Substitutions in a nanobody against ATP synthase F1 subunit epsilon from Mycoplasmatota

Target sequence: MLTKNTTHLKITVPNGIFYEGDVEIVTLKTPSGYIGIQKGRSPLFSSIEIGVLTIGHSTDDNHIKCYIGGGLVYVEKDKVNIITDDIINIDNIDISRAQKDKENIEMVLSNNKDTIDILKLETKLKKTLYRIQSYNLYKKQ

Starting nanobody (both chains numbered sequentially): QVQLQESGGGLVQAGGSLRLSCAASGSISSNYNMTWYRQAPGKQREWVATMNPNDNTNYASSVEGRFTLSRDNAKNTVYLQMNSLKPEDTAVYYCNLFGNGGSYWGQGTQVTVSS

Every structure and binding effect described here was predicted by computation, not measured.

The first design made the substitution S103A in CDR3, where the serine only grazed the target's N15 and G16. Predicted target engagement improved, and this became the template, the design to build on and compare against. Alanine made the same faint contacts, so the local change did not explain the gain. Elsewhere, the backbone of binder N31 gained a hydrogen bond to target N92, and binder N52 settled against target I64.

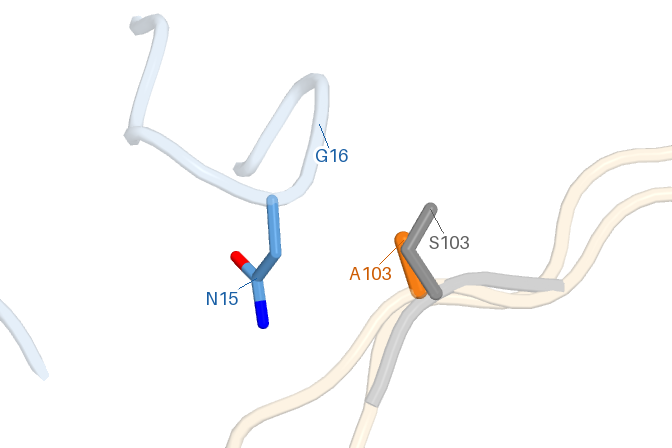
S103A beside target N15 and G16, with the old side chain in gray, the new one in orange and target residues in blue. Each close-up shows one of several predicted models, with close polar atoms joined by dashes; the description keeps to bonds found in a majority of the models.

N54D changed a CDR2 asparagine that rested against N62 in a target loop. Predicted recognition was far poorer than the template's, and no reliable pose emerged. Aspartate keeps the shape but cannot donate a side-chain hydrogen bond, and its charge may also have been unwelcome near target D61.

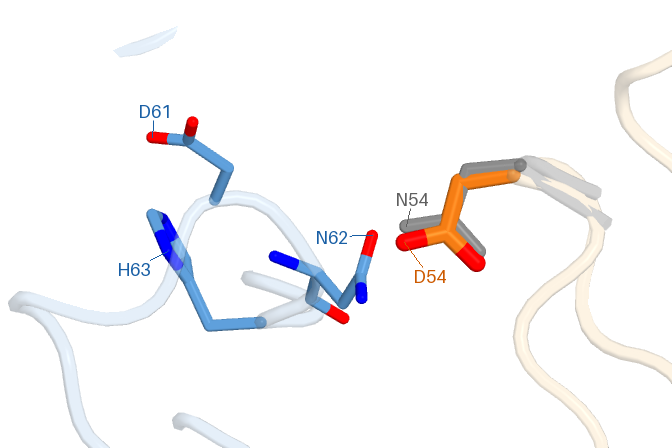
N54D overlaid on the template's pose, near target D61, N62 and H63.

Next came N31K with N96Q. In CDR1, N31 bonded through its backbone to target N92, while N96 in CDR3 hardly reached target I17. The computed verdict was beneficial, and the pair entered the template. K31 kept the backbone bond and lay against target D91 and N92, and Q96 hydrogen-bonded to the backbone of I17. Binder A103 and W105 also closed onto target G16 and I17, respectively. Glutamine's extra reach and lysine's charge near an aspartate were both plausible benefits, but neither was tested alone.

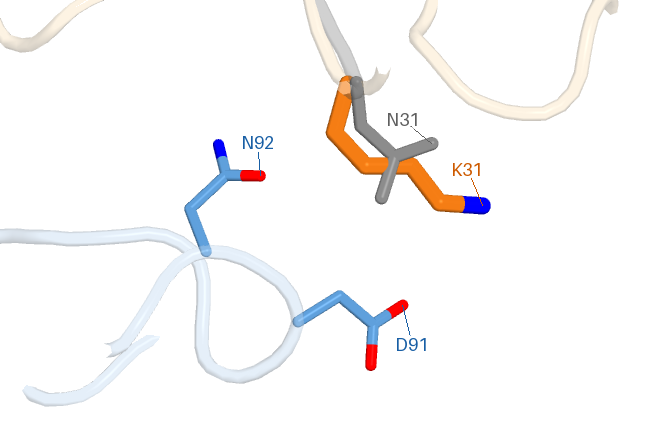
N31K beside target D91 and N92.

N54L replaced the CDR2 asparagine, which now both touched target N62 and hydrogen-bonded to its backbone. In the model this seemed to hurt binding badly, leaving no convincing pose. Leucine is similar in size and uncharged, which suggested that the missing amide was the problem it shared with aspartate.

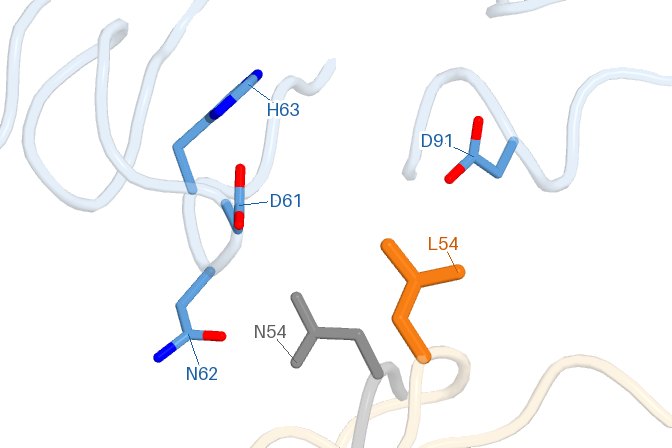
N54L with target D61, N62, H63 and D91.

N58G and F98G were tried together. N58 in CDR2 bonded to the backbone of target D22, and F98 in CDR3 sat on target V13, I17 and F18. This design ranked far below the template as a predicted binder and had no dependable pose. It removed both a polar anchor and the cover for a hydrophobic patch, and either loss might have been enough.

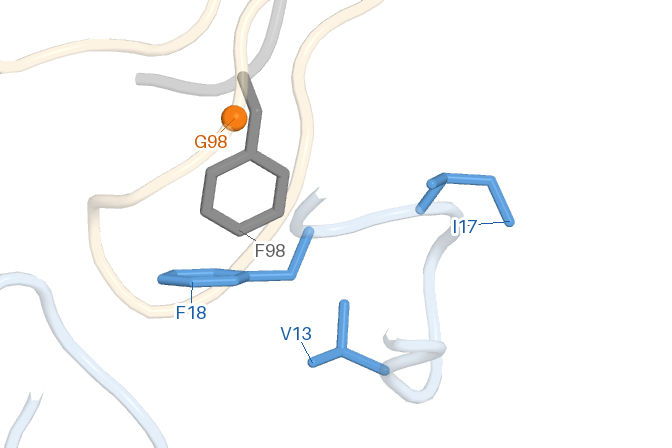
F98G opposite target V13, I17 and F18.

Another design combined Q96N, at the glutamine bonded to the target's I17 backbone, with F98W, at the ring on that hydrophobic patch. Put simply, it was predicted to stick much less tightly. N96 only brushed I17, and W98 touched target V13, N15 and F18 but not I17. Binder N54, A103 and W105 also lost packing. The shorter amide probably could not reach the backbone, though this design could not separate that from the larger ring's effect.

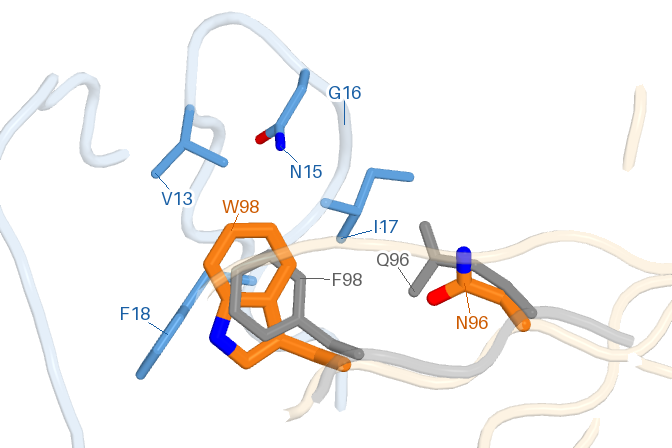
F98W and Q96N with target V13, N15, G16, I17 and F18.

P53R, at a CDR2 proline lying against target I64, was paired with F98G, at the phenylalanine covering V13, I17 and F18. Predicted engagement fell sharply, with no credible pose. Losing the aromatic ring was again a likely cause, but replacing a rigid proline with a long, charged residue could also have disturbed CDR2.

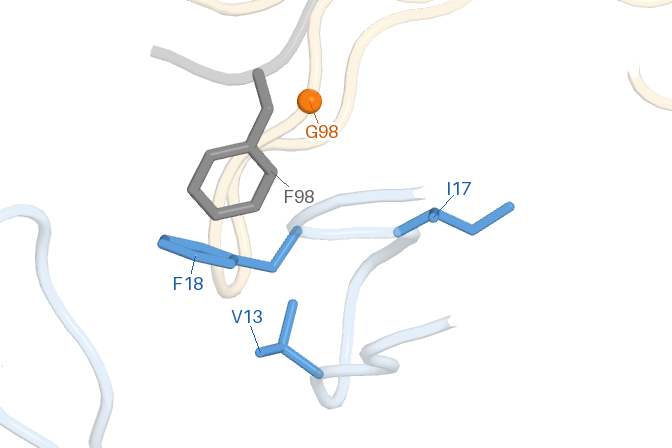
F98G overlaid on the template's pose, facing target V13, I17 and F18.

N33L altered a CDR1 asparagine that hydrogen-bonded to the backbone of target F18. Modelled recognition was much poorer, and the binder could not be placed with confidence. An exposed strand backbone favors a polar partner, which leucine's side chain could not supply.

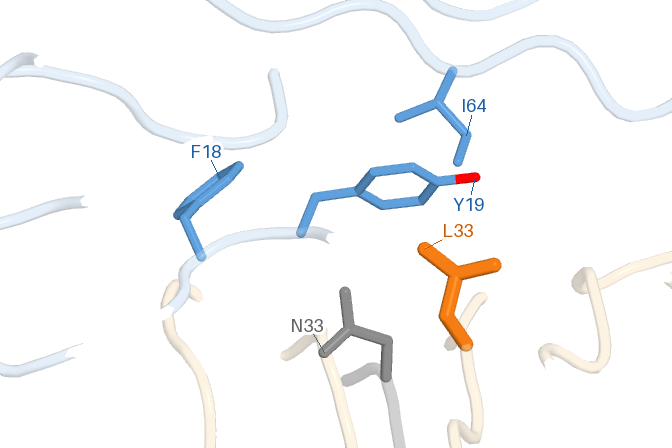
N33L near target F18, Y19 and I64.

N56H was then combined with F98W. N56 in CDR2 leaned on target N62, and F98 covered target V13, I17 and F18. The predicted effect was beneficial, and both substitutions joined the template. H56 kept the packing and added a hydrogen bond to N62. W98 retained the hydrophobic contacts while reaching target N15, and binder T50 gained contact with target Y19. The credit could not be divided, but tryptophan was evidently acceptable alongside Q96 and H56, which pointed toward Q96N in the earlier loss.

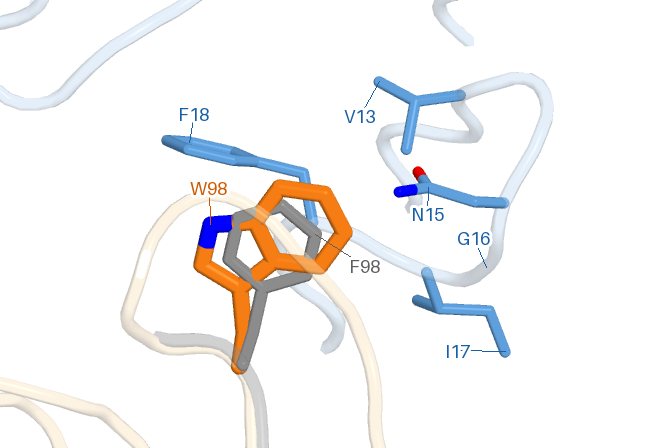
F98W with target V13, N15, G16, I17 and F18.

N54S and Y59E both fell in CDR2, where N54 bonded to the target's N62 backbone and Y59 skimmed target D22. Computationally, the pair seemed to hurt binding a great deal. S54 made only glancing contact with target D61 and N62, and E59 stayed marginal to D22. Binder N52 lost its hydrogen bond and packing with target Y19, and W98 lost target I17. Serine was probably too short to stand in for asparagine, although an acid near D22 may have contributed.

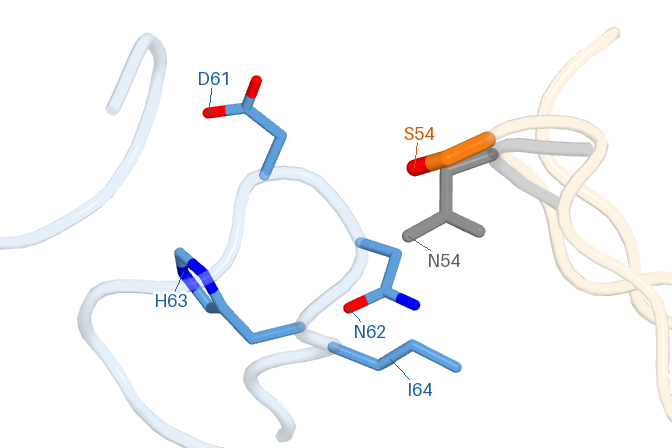
N54S beside target D61, N62, H63 and I64.

N33L was tried on the updated template, where the asparagine still bonded to the target's F18 backbone. It ranked far below the template in predicted binding. This time there was a pose, with leucine against target Y19, but the backbone bond was gone and binder T50 and N52 lost their contacts with Y19. The new hydrophobic contact apparently did not repay those losses.

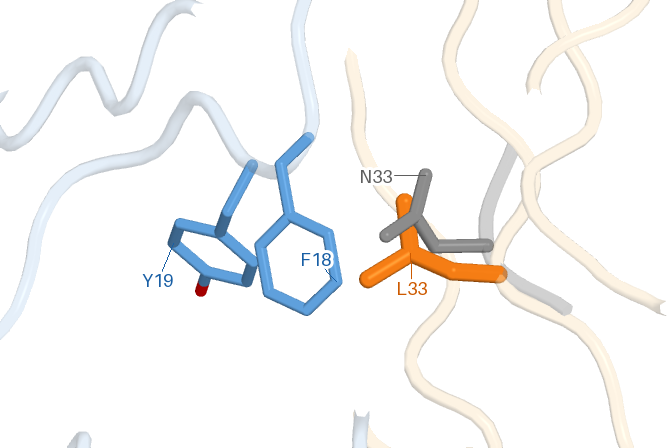
N33L beside target F18 and Y19.

N33Q changed that same backbone-bonding residue, together with N52F in CDR2, where the asparagine hydrogen-bonded to target Y19 and touched both Y19 and I64. The variant was expected to stick far less tightly and gave no trustworthy pose. Glutamine may have put its amide in the wrong place, or phenylalanine, bulky and unable to make the bond, may have crowded Y19.

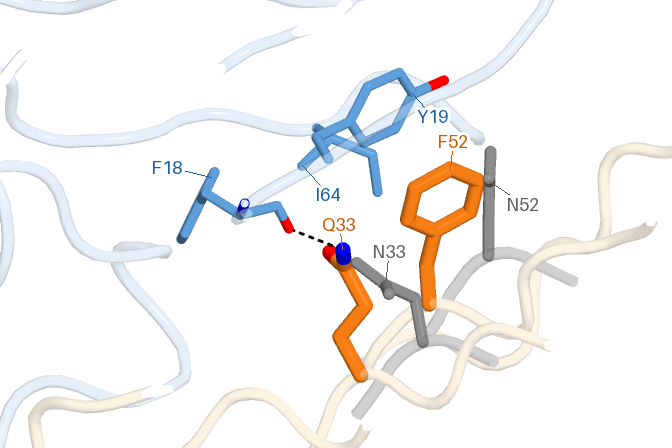
N52F and N33Q with target F18, Y19 and I64.

N58F came with G101Y. N58 lay on target G21 and D22 and bonded to the D22 backbone, while G101 in CDR3 barely met target N15. Predicted engagement was greatly reduced, and no pose was convincing. Like glycine before it, phenylalanine at 58 could not make the side-chain hydrogen bond, but neither had been tested alone.

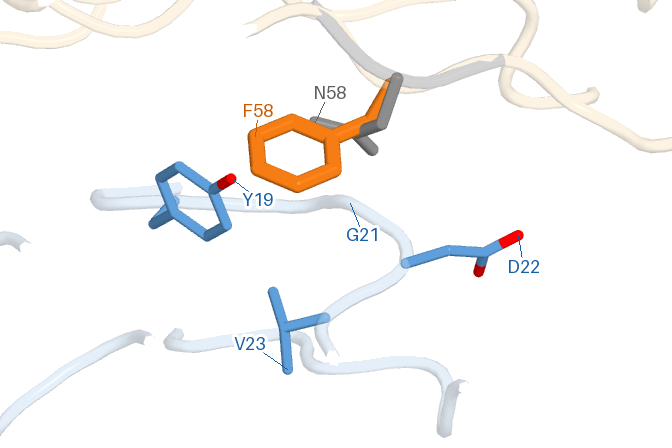
N58F overlaid on the template's pose, near target Y19, G21, D22 and V23.

G101L changed only the glycine at the fringe of target N15. Computed recognition was far poorer than the template's. Leucine found no stable target contact. Binder N52 left target Y19 to bond with the N62 backbone, while binder N54 lost its own bond there. Glycine may have allowed a CDR3 shape that larger residues disfavor, with the change shifting the whole binder.

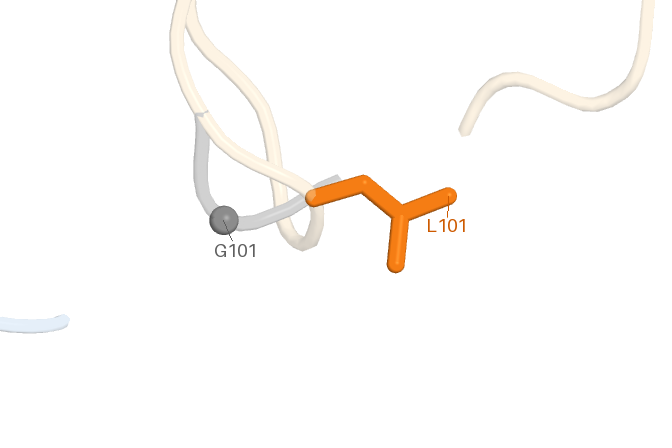
G101L, with no target residue close enough to be drawn.

N54L, at the asparagine bonded to the target's N62 backbone, was paired with A103F, at an alanine lightly touching target N15, G16 and I17. The computed verdict was strongly detrimental, with no reliable pose. N54L had already done as much alone on an earlier template, so this said little about phenylalanine at 103.

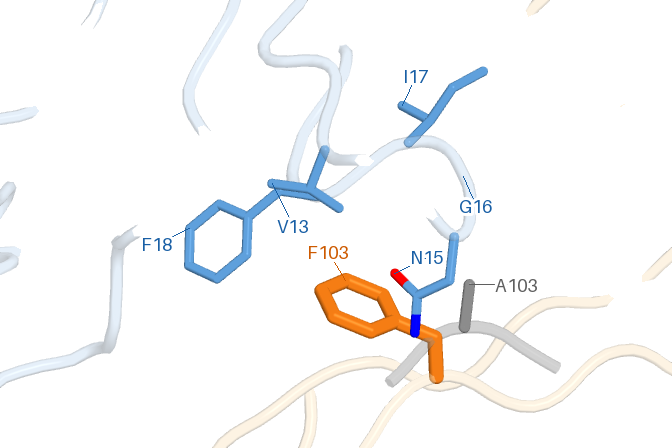
A103F near target V13, N15, G16, I17 and F18.

S30L, at a CDR1 serine resting on target N92, was combined with G101Y, at the glycine near target N15. The pair seemed to hurt predicted binding, though less severely than the other losses. L30 had no consistent target contact, and Y101 only grazed N15. Binder Y32 picked up target N92, and binder N54 bonded to the target's D61 backbone. Target Y19 gained contact with binder N33 but lost packing with T50 and N52. The added bulk appeared to rearrange the interface without making useful contacts itself.

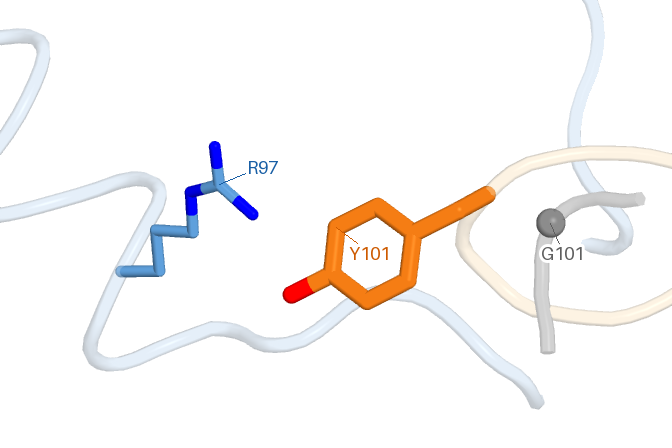
G101Y, with R97 the only target residue drawn.

The best design overall carried N31K, N56H, N96Q, F98W and S103A. It was predicted to bind far better than the starting nanobody, although confidence in its modelled interface was only moderate.

Final sequence: QVQLQESGGGLVQAGGSLRLSCAASGSISSKYNMTWYRQAPGKQREWVATMNPNDHTNYASSVEGRFTLSRDNAKNTVYLQMNSLKPEDTAVYYCQLWGNGGAYWGQGTQVTVSS

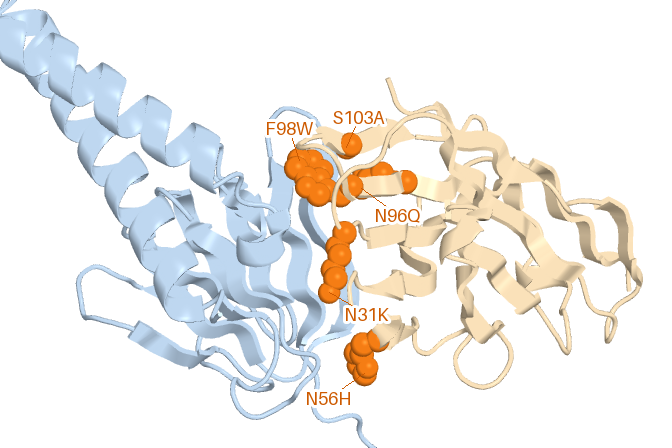
The final complex, with the target in pale blue, the binder in pale orange and side chains that differ from the start as orange spheres.

For this target, the predictions favored a binder that lined the strand from I17 to D22 with hydrogen bonds to its backbone. Binder Q96 met I17, N33 met F18, T50 and W47 met E20, and N58 met D22. Framework Y37 and W105 added packing on I17, though they, like W47 and T50, were never varied. Position 98 suited a large aromatic ring over target V13, I17 and F18. Binder N52 held target Y19, the N54 amide and polar H56 held the N62 loop, and S30 and K31 met N92.

The clearest things to avoid, by these predictions, were replacing binder N54, making N33 hydrophobic and adding bulk at G101. Shortening Q96, stripping the ring from 98 and changing N52 or N58 also looked unfavorable, though only as parts of paired substitutions.